Reading substitutions in a minibinder against a bacterial NAD-binding protein

The starting design is a 66-residue minibinder that lays two helices against a bacterial NAD-binding protein.

Target: AIDRAQPLFDAIGHKTWRIGALAPQANVMKLAANFMLAAAVETLGEAAALLGGHGVAMRDFLDVVTSGPFPGPVYAGYGGMIAEGRYEPALFKARLGLKDVRLALAAADAVSTPLPVASVVRDSLLEAIAHGDGDRDFAVLGKVSARRAGRGD

Starting design: SEEAARKRREGYSLIDIAFFFFMGDVDEAIAEHPGDEEATRAAIEAALREFLRIARELKRQHGIPN

Folding the sequences together gives this model.
Amino acid sequence: AIDRAQPLFDAIGHKTWRIGALAPQANVMKLAANFMLAAAVETLGEAAALLGGHGVAMRDFLDVVTSGPFPGPVYAGYGGMIAEGRYEPALFKARLGLKDVRLALAAADAVSTPLPVASVVRDSLLEAIAHGDGDRDFAVLGKVSARRAGRGD
Amino acid sequence: SEEAARKRREGYSLIDIAFFFFMGDVDEAIAEHPGDEEATRAAIEAALREFLRIARELKRQHGIPN
């Protein structure tokens, strides 16, 4: 019975019910997942900037790594967005990404757990917002890395 | 073609991610409106409408039939 109803649970009350209705732990898991997603997008943007400087097509790189060690929708989907410089529609706005990274850092402070990668992502998101890209998808972190390398304004 | 198939796979990947964010929006709607079923329902319906709008645009961008 539960298995037949799972798609509805996934659409309506997914995270809380999946983790046994422990709402504070479900919220922290959401923050950790969003942090990992944002970190993946940051590293994709940095990789694209590196490859661009060496004349390597981002699409060729993505074909290799998504067929090997980095399968899944995050690398294929966000990698494609960054490769094409497409930051619309916003699946998750950069300003919301900043809010969530700040919450992850606060939760980490509460248990004395350093997140140095989150601090890097926070500053990259602040830079995107400072350039007026806060309402674009946080894939705009790719634009931030390209600009840092002198290849975009 | 192989290029078109790749674009469709990337589009579906992005739709999966958009759905993941939608599930987070549902969770937030429940948490922000304790004891207020009408406000919770309205917030969930707004989140669903936004997800469907995003998914439709992603399908258009990636050549996925509606």

The binder's first helix makes most of the contact. Its Ser13, Leu14 and Ile17 cover a helical patch of the target formed by Pro73, Val74, Gly77, Tyr78 and Met81, while its Phe20 and Phe21 meet target Leu37. Leu91, in a target loop, is surrounded by binder Leu14, Ile17, Ala18 and Phe21, with Ile54 and Leu58 from the second helix. Nearby, binder Arg6, Glu10 and Glu28 form salt bridges to target Asp63, Arg59 and Lys99, respectively.

All structures and effects on binding here come from computer prediction, not from laboratory measurement. Each step makes one substitution in the parent, the best binder so far.

1. Q: Is predicted binding lower or higher after Met23Ile? A: Neither; it is essentially the same. Met23, in the first helix, has no consistent partner. Isoleucine reaches target Trp17 and the binder repositions, but the new nonpolar contact brings no evident gain. The starting design remains the parent.

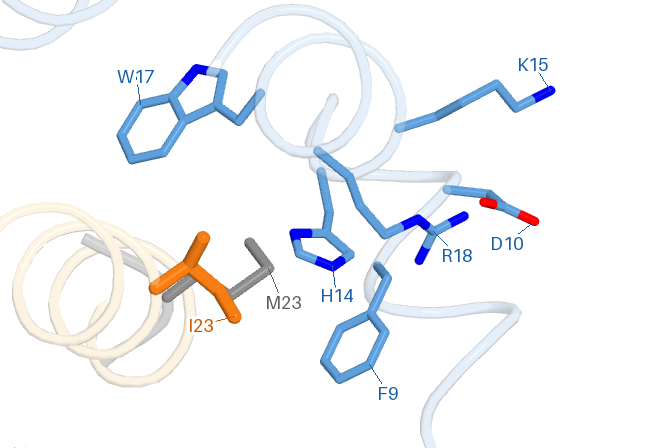
Met23Ile near target Phe9, Lys15 and Trp17, with the old side chain gray, the new one orange and target residues blue. Dashes in these pictures mark polar contacts in a single prediction; only those that persist from model to model count as bonds in the text.

2. Q: If the Asp16Gln variant were made, would it lose grip on the target? A: No, its grip is predicted to tighten. Asp16, in the first helix, makes no lasting contact, whereas glutamine rests against target Pro73. A longer, uncharged side chain plausibly suits that nonpolar ring, although the binder also settles differently, which may contribute. This variant becomes the parent.

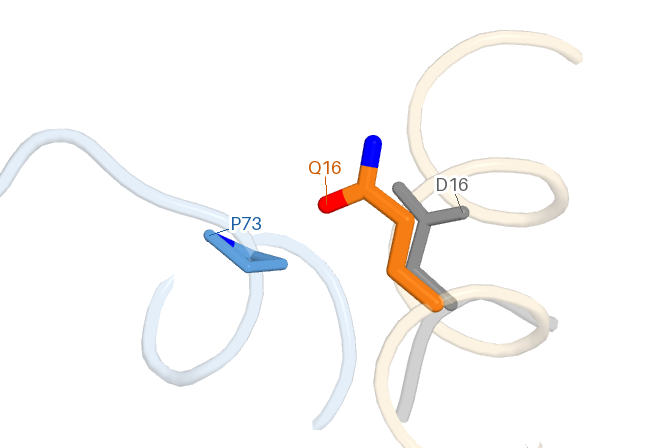
Asp16Gln beside target Pro73.

3. Q: Would Ser13Ala leave the binder binding any differently from the parent? A: Yes, more strongly, according to the model. Both side chains touch target Pro73, but alanine has no hydroxyl to bury and favors a helix, either of which could help. Elsewhere, binder Val26 now meets target Ile12, and binder Ile44 meets target Phe9. Ser13Ala joins Asp16Gln in the parent.

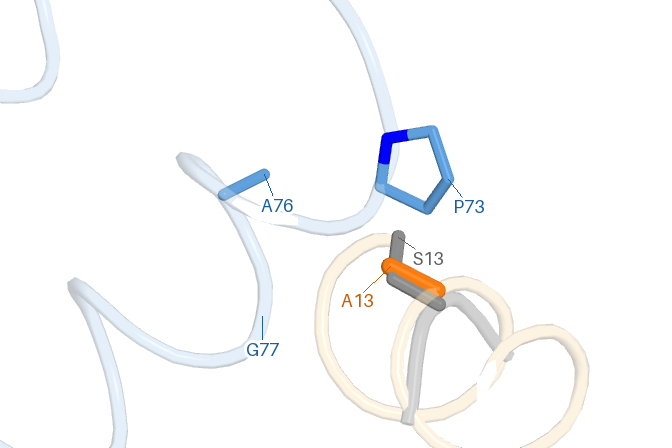
Ser13Ala with target Pro73, Ala76 and Gly77.

4. Q: Up, down or flat: predicted binding after Glu37Leu? A: Flat. Neither side chain at this second-helix position engages the target, so the added nonpolar surface has no partner. Binder Val26 slips off target Ile12 at no apparent cost. The parent stands.

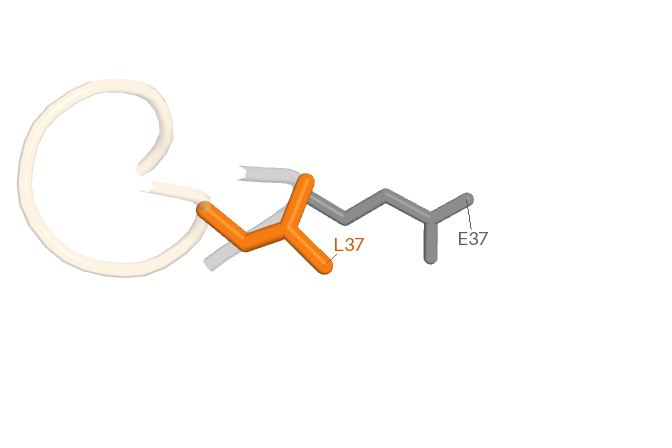
Glu37Leu, with no target residue near enough to be drawn.

5. Q: Would Leu14Ile make the binder better? A: Probably not; it looks far worse in the prediction. Isoleucine still touches target Gly77, Met81 and Leu91, but its neighbors change. Binder Ile17 loses target Val74, and binder Ile54 and Leu58 lose target Leu91, with Ile54 moving to target Pro89. Isoleucine branches nearer the backbone than leucine does, which probably disturbs the close fit of this cluster. Leu14 stays.

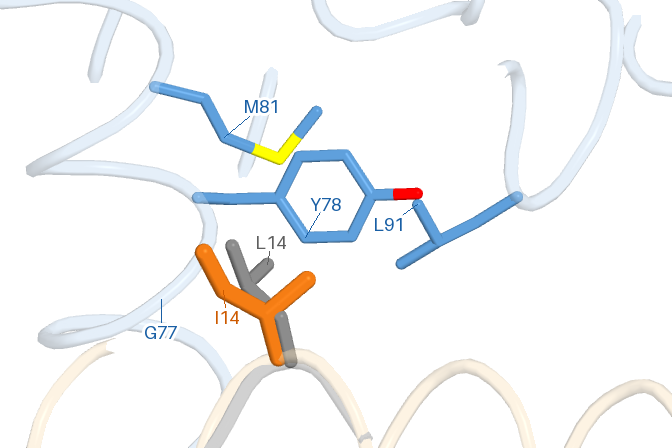
Leu14Ile among target Gly77, Tyr78, Met81 and Leu91.

6. Q: True or false: Ile17Trp would boost the binder's affinity for the target. A: False; predicted affinity falls sharply. Ile17 sits in the middle of the nonpolar patch, against target Pro73, Val74, Tyr78 and Leu91. With tryptophan, the model cannot place the binder reliably, so there are no new contacts to interpret. The large double ring probably does not fit the space. The parent is unchanged.

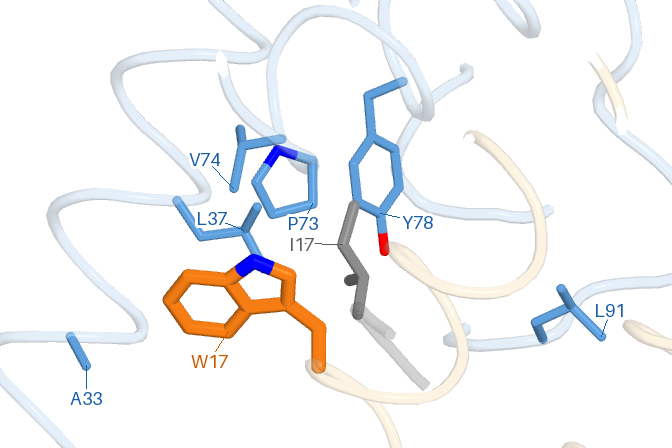
Ile17Trp with target Leu37, Pro73, Val74, Tyr78 and Leu91.

7. Q: Is computed binding lower or higher after Ile17Gln? A: Much lower. Glutamine keeps target Tyr78 and Leu91 but gives up Pro73 and Val74, while binder Ile54 picks up target Pro89. The likely trouble is a polar amide in a greasy site that it fills poorly. The substitution is dropped.

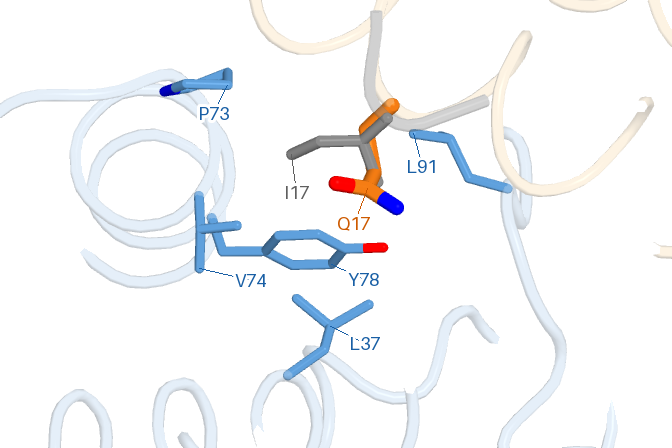
Ile17Gln with target Pro73, Val74, Tyr78 and Leu91.

8. Q: Would the Ile17Thr variant lose grip on the target? A: Yes, its modelled grip loosens greatly. Threonine branches as isoleucine does, but is shorter and carries a hydroxyl. Like glutamine, it holds target Tyr78 and Leu91 and misses Pro73 and Val74, and binder Ile54 again gains target Pro89. Branching alone seems insufficient without the nonpolar bulk. Ile17 stays.

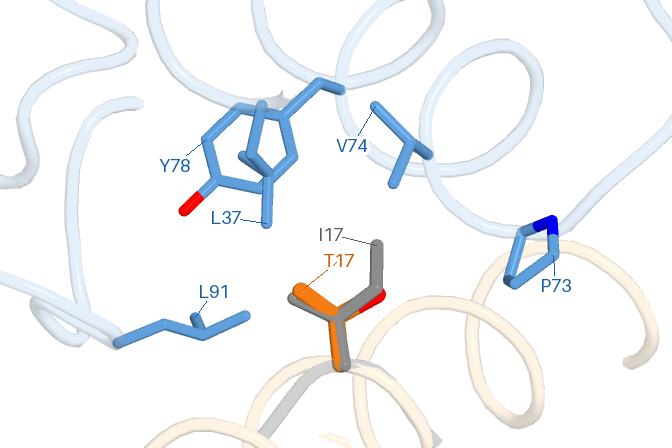
Ile17Thr facing target Pro73, Val74, Tyr78 and Leu91.

9. Q: Would the binder with Ile17Tyr bind any differently from the parent? A: Yes, it is expected to bind far more weakly. As with tryptophan, no trustworthy arrangement of the complex emerges. Taken together, the substitutions here suggest that the space bounded by target Pro73, Val74, Tyr78 and Leu91 needs a side chain that is both nonpolar and moderate in size. The parent keeps its isoleucine.

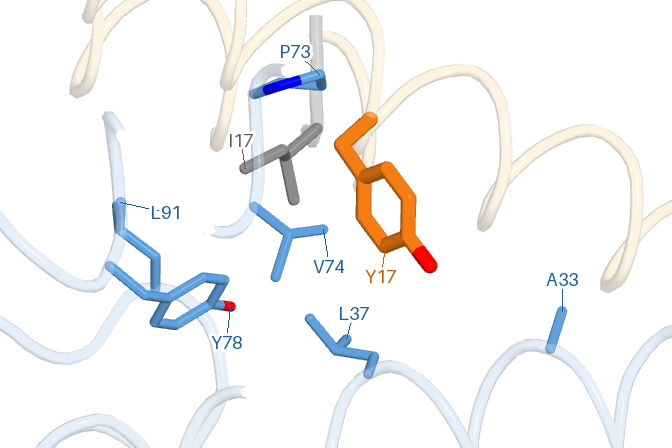
Ile17Tyr with target Ala33, Leu37, Pro73, Val74, Tyr78 and Leu91.

10. Q: Up, down or flat: modelled binding after Arg6Glu? A: Flat. In the parent, Arg6 lies near the start of the first helix against target Arg59, positive beside positive. Glutamate instead sits near target Asp63, negative beside negative. With both charges on this part of the target, the reversal may simply trade one repulsion for another. Arg6 is retained.

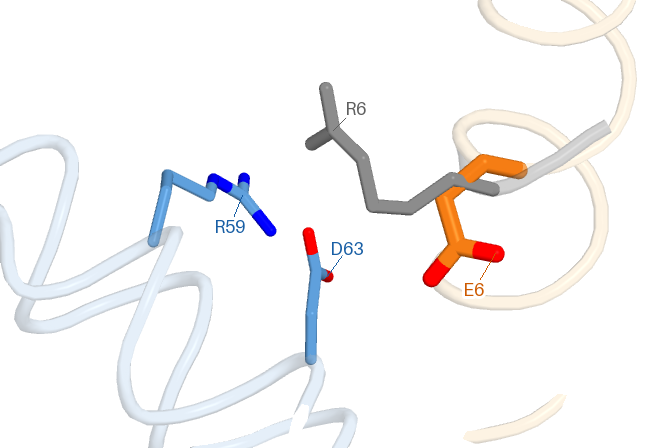
Arg6Glu near target Arg59 and Asp63.

11. Q: Would Asp27Asn make the binder better? A: Probably not; predicted binding looks unchanged. Aspartate and asparagine alike only graze target Thr16 from the first helix. So light a contact appears indifferent to the loss of a charge. The parent carries on as it is.

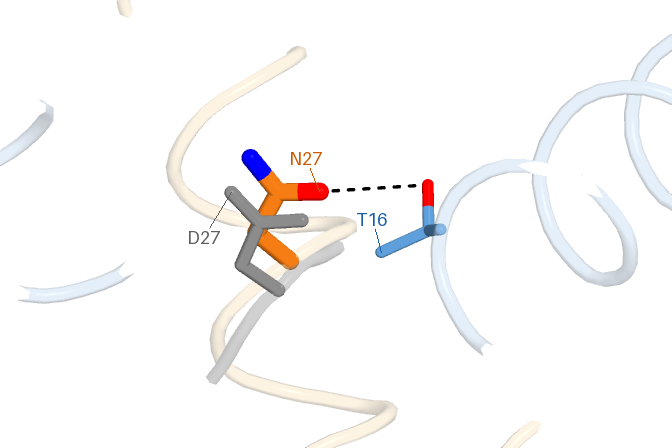
Asp27Asn beside target Thr16.

12. Q: True or false: Glu28Asp would raise the binder's affinity. A: False; computed affinity stays level. Glu28, in the first helix, pairs with target Lys99, and the shorter aspartate pairs with target Lys30 instead. One salt bridge replaces another, apparently an even exchange. Glu28 stays.

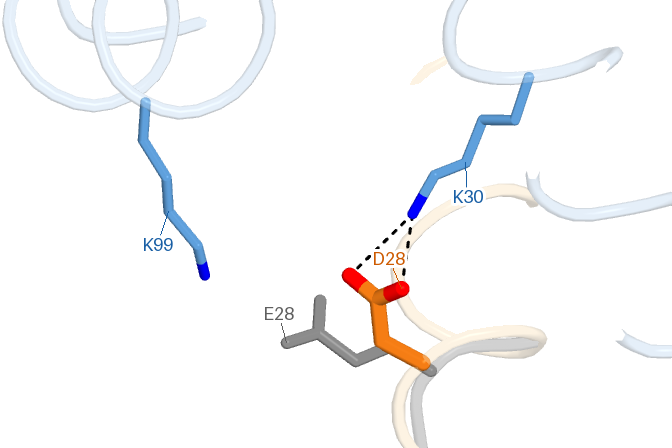
Glu28Asp with target Lys30 and Lys99.

13. Q: Is predicted binding lower or higher after Ile44Tyr? A: Neither, to any real degree. Ile44, in the second helix, leans on target Phe9, while tyrosine finds no stable partner. Meanwhile binder Phe19 replaces Val26 against target Ile12. This nonpolar flank seems able to rearrange with little consequence. The substitution is not kept.

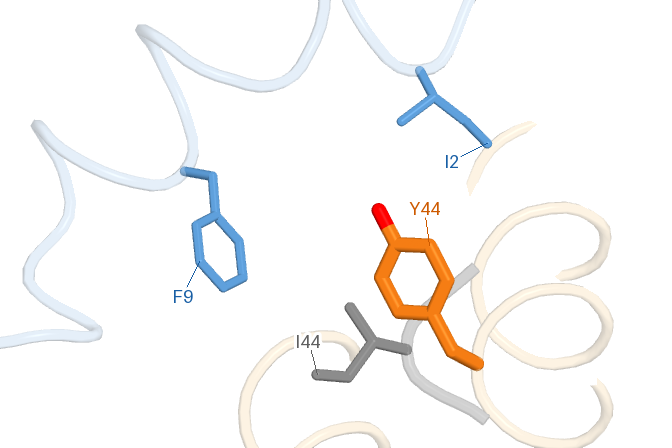
Ile44Tyr near target Ile2 and Phe9.

14. Q: If the Glu45Asp variant were made, would it lose grip? A: No, its predicted grip stays the same. Glu45, in the second helix, touches target Phe9, and aspartate touches target Ile2 instead. Neither nonpolar partner complements a negative charge, which may be why the choice matters little. The parent stands.

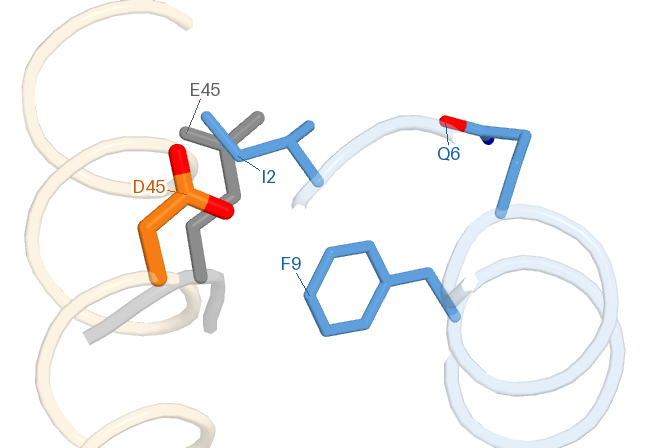
Glu45Asp with target Ile2, Gln6 and Phe9.

15. Q: Would Gly24Gln leave the binder binding any differently? A: Yes, more strongly, by prediction. Gly24, in the first helix, has no side chain and only brushes target Lys30. Glutamine lies along that lysine and hydrogen-bonds to target Asn34. Its neutral amide seems to have the right reach and chemistry for this polar spot, and replacing glycine may also steady the helix. Gly24Gln enters the parent, alongside Ser13Ala and Asp16Gln.

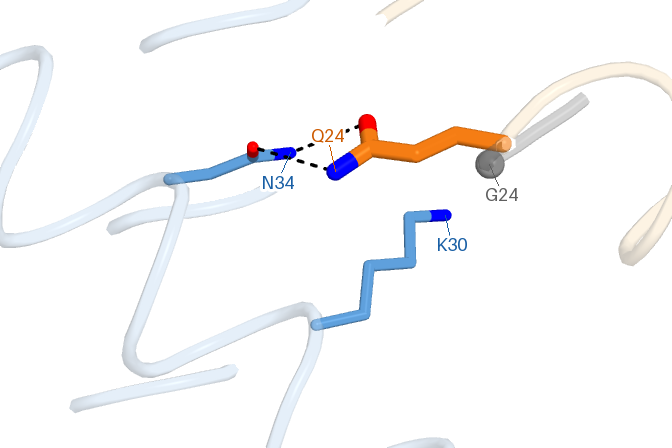
Gly24Gln with target Lys30 and Asn34.

16. Q: Up, down or flat: computed binding after Leu58Tyr? A: Down. Tyrosine keeps leucine's contacts with target Pro89 and Leu91, and adds a hydrogen bond to the backbone of Pro89. However, binder Ile17, Ala18 and Ile54 all lose touch with target Leu91. The larger ring probably nudges the loop out of its nonpolar cradle, costing more than the hydrogen bond returns. Leu58 stays.

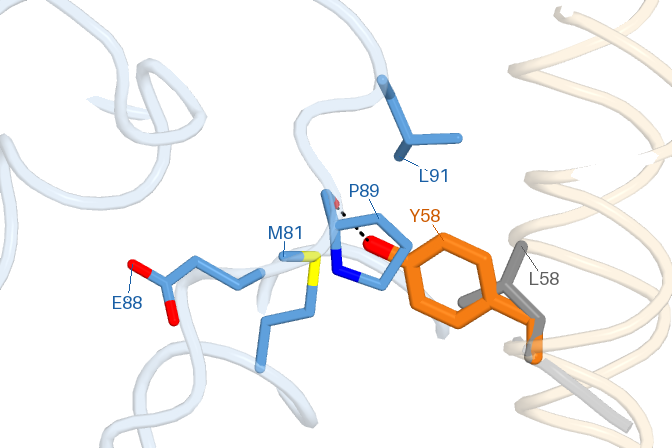
Leu58Tyr with target Met81, Glu88, Pro89 and Leu91.

17. Q: Would Gln24Arg make the binder better? A: Probably not; its predicted binding looks worse. Arginine abandons target Lys30 and Asn34 to touch target Phe92 and form a salt bridge with target Asp100. Elsewhere, binder Asp27 pairs with target Lys30, binder Ile30 meets target Trp17, and binder Phe22 leaves target Leu8. The new contacts look attractive and do not fully explain the decline, though the lost hydrogen bond to Asn34 may matter. The parent keeps Gln24.

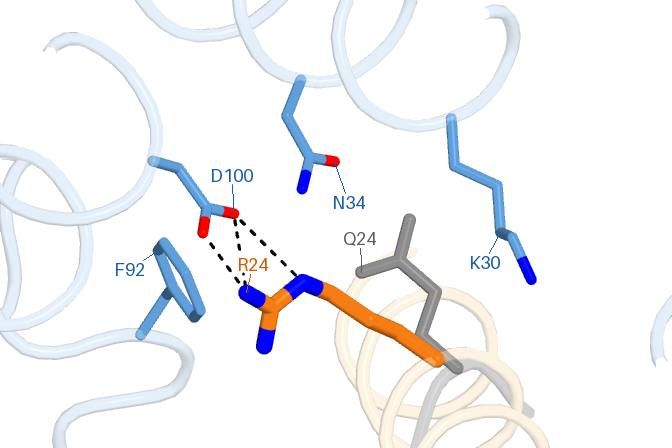
Gln24Arg among target Lys30, Asn34, Phe92 and Asp100.

18. Q: True or false: Phe22Tyr would boost affinity for the target. A: False; modelled affinity holds level. Phe22, in the first helix, rests on target Leu8, a contact tyrosine does not maintain. Binder Val26, Ile30 and Ile44 also let go of target Ile12, Thr16 and Phe9, respectively. That so much can loosen without effect suggests this flank contributes little. The parent is unchanged.

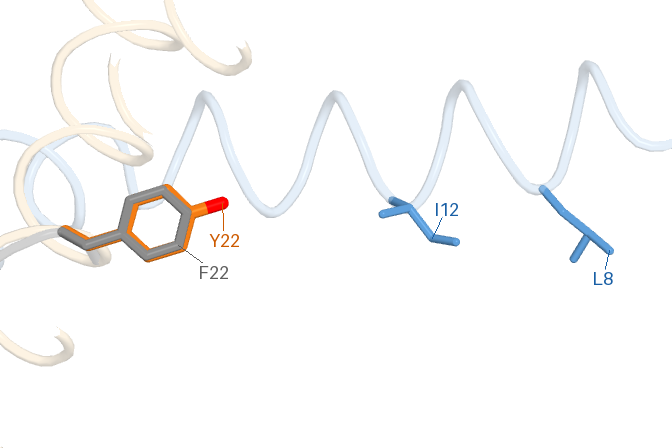
Phe22Tyr near target Leu8 and Ile12.

The best design overall carries Ser13Ala, Asp16Gln and Gly24Gln. It is predicted to bind far better than the starting design, and its interface is modelled with confidence.

Final design: SEEAARKRREGYALIQIAFFFFMQDVDEAIAEHPGDEEATRAAIEAALREFLRIARELKRQHGIPN

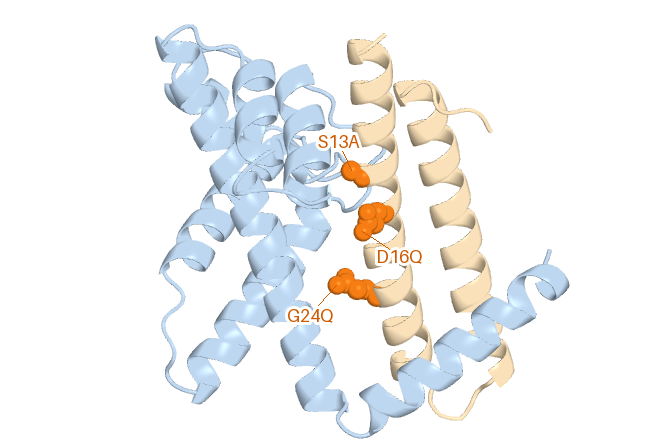
The whole final complex, with the target pale blue, the binder pale orange and the side chains that differ from the start as orange spheres.

What does this target want from a binder? The predictions favor a closely fitted nonpolar core against its Pro73 to Met81 patch and around its Leu91. That means leucine at binder positions 14 and 58 and isoleucine at 17. Binder Ala18, Phe21 and Ile54 complete the enclosure, though they were not varied. Beside the core, the predictions favor alanine at 13 and neutral glutamine at 16, both against target Pro73, and glutamine at 24 to reach target Lys30 and Asn34.

They argue against aromatic or polar side chains at binder position 17, isoleucine at 14, tyrosine at 58 and arginine at 24. The substitutions tried at the charged rim and along the flank facing target Ile2 to Trp17 make little predicted difference. Above all, the predictions favor preserving the fit of the core, since a new hydrogen bond or salt bridge need not repay the contacts it displaces.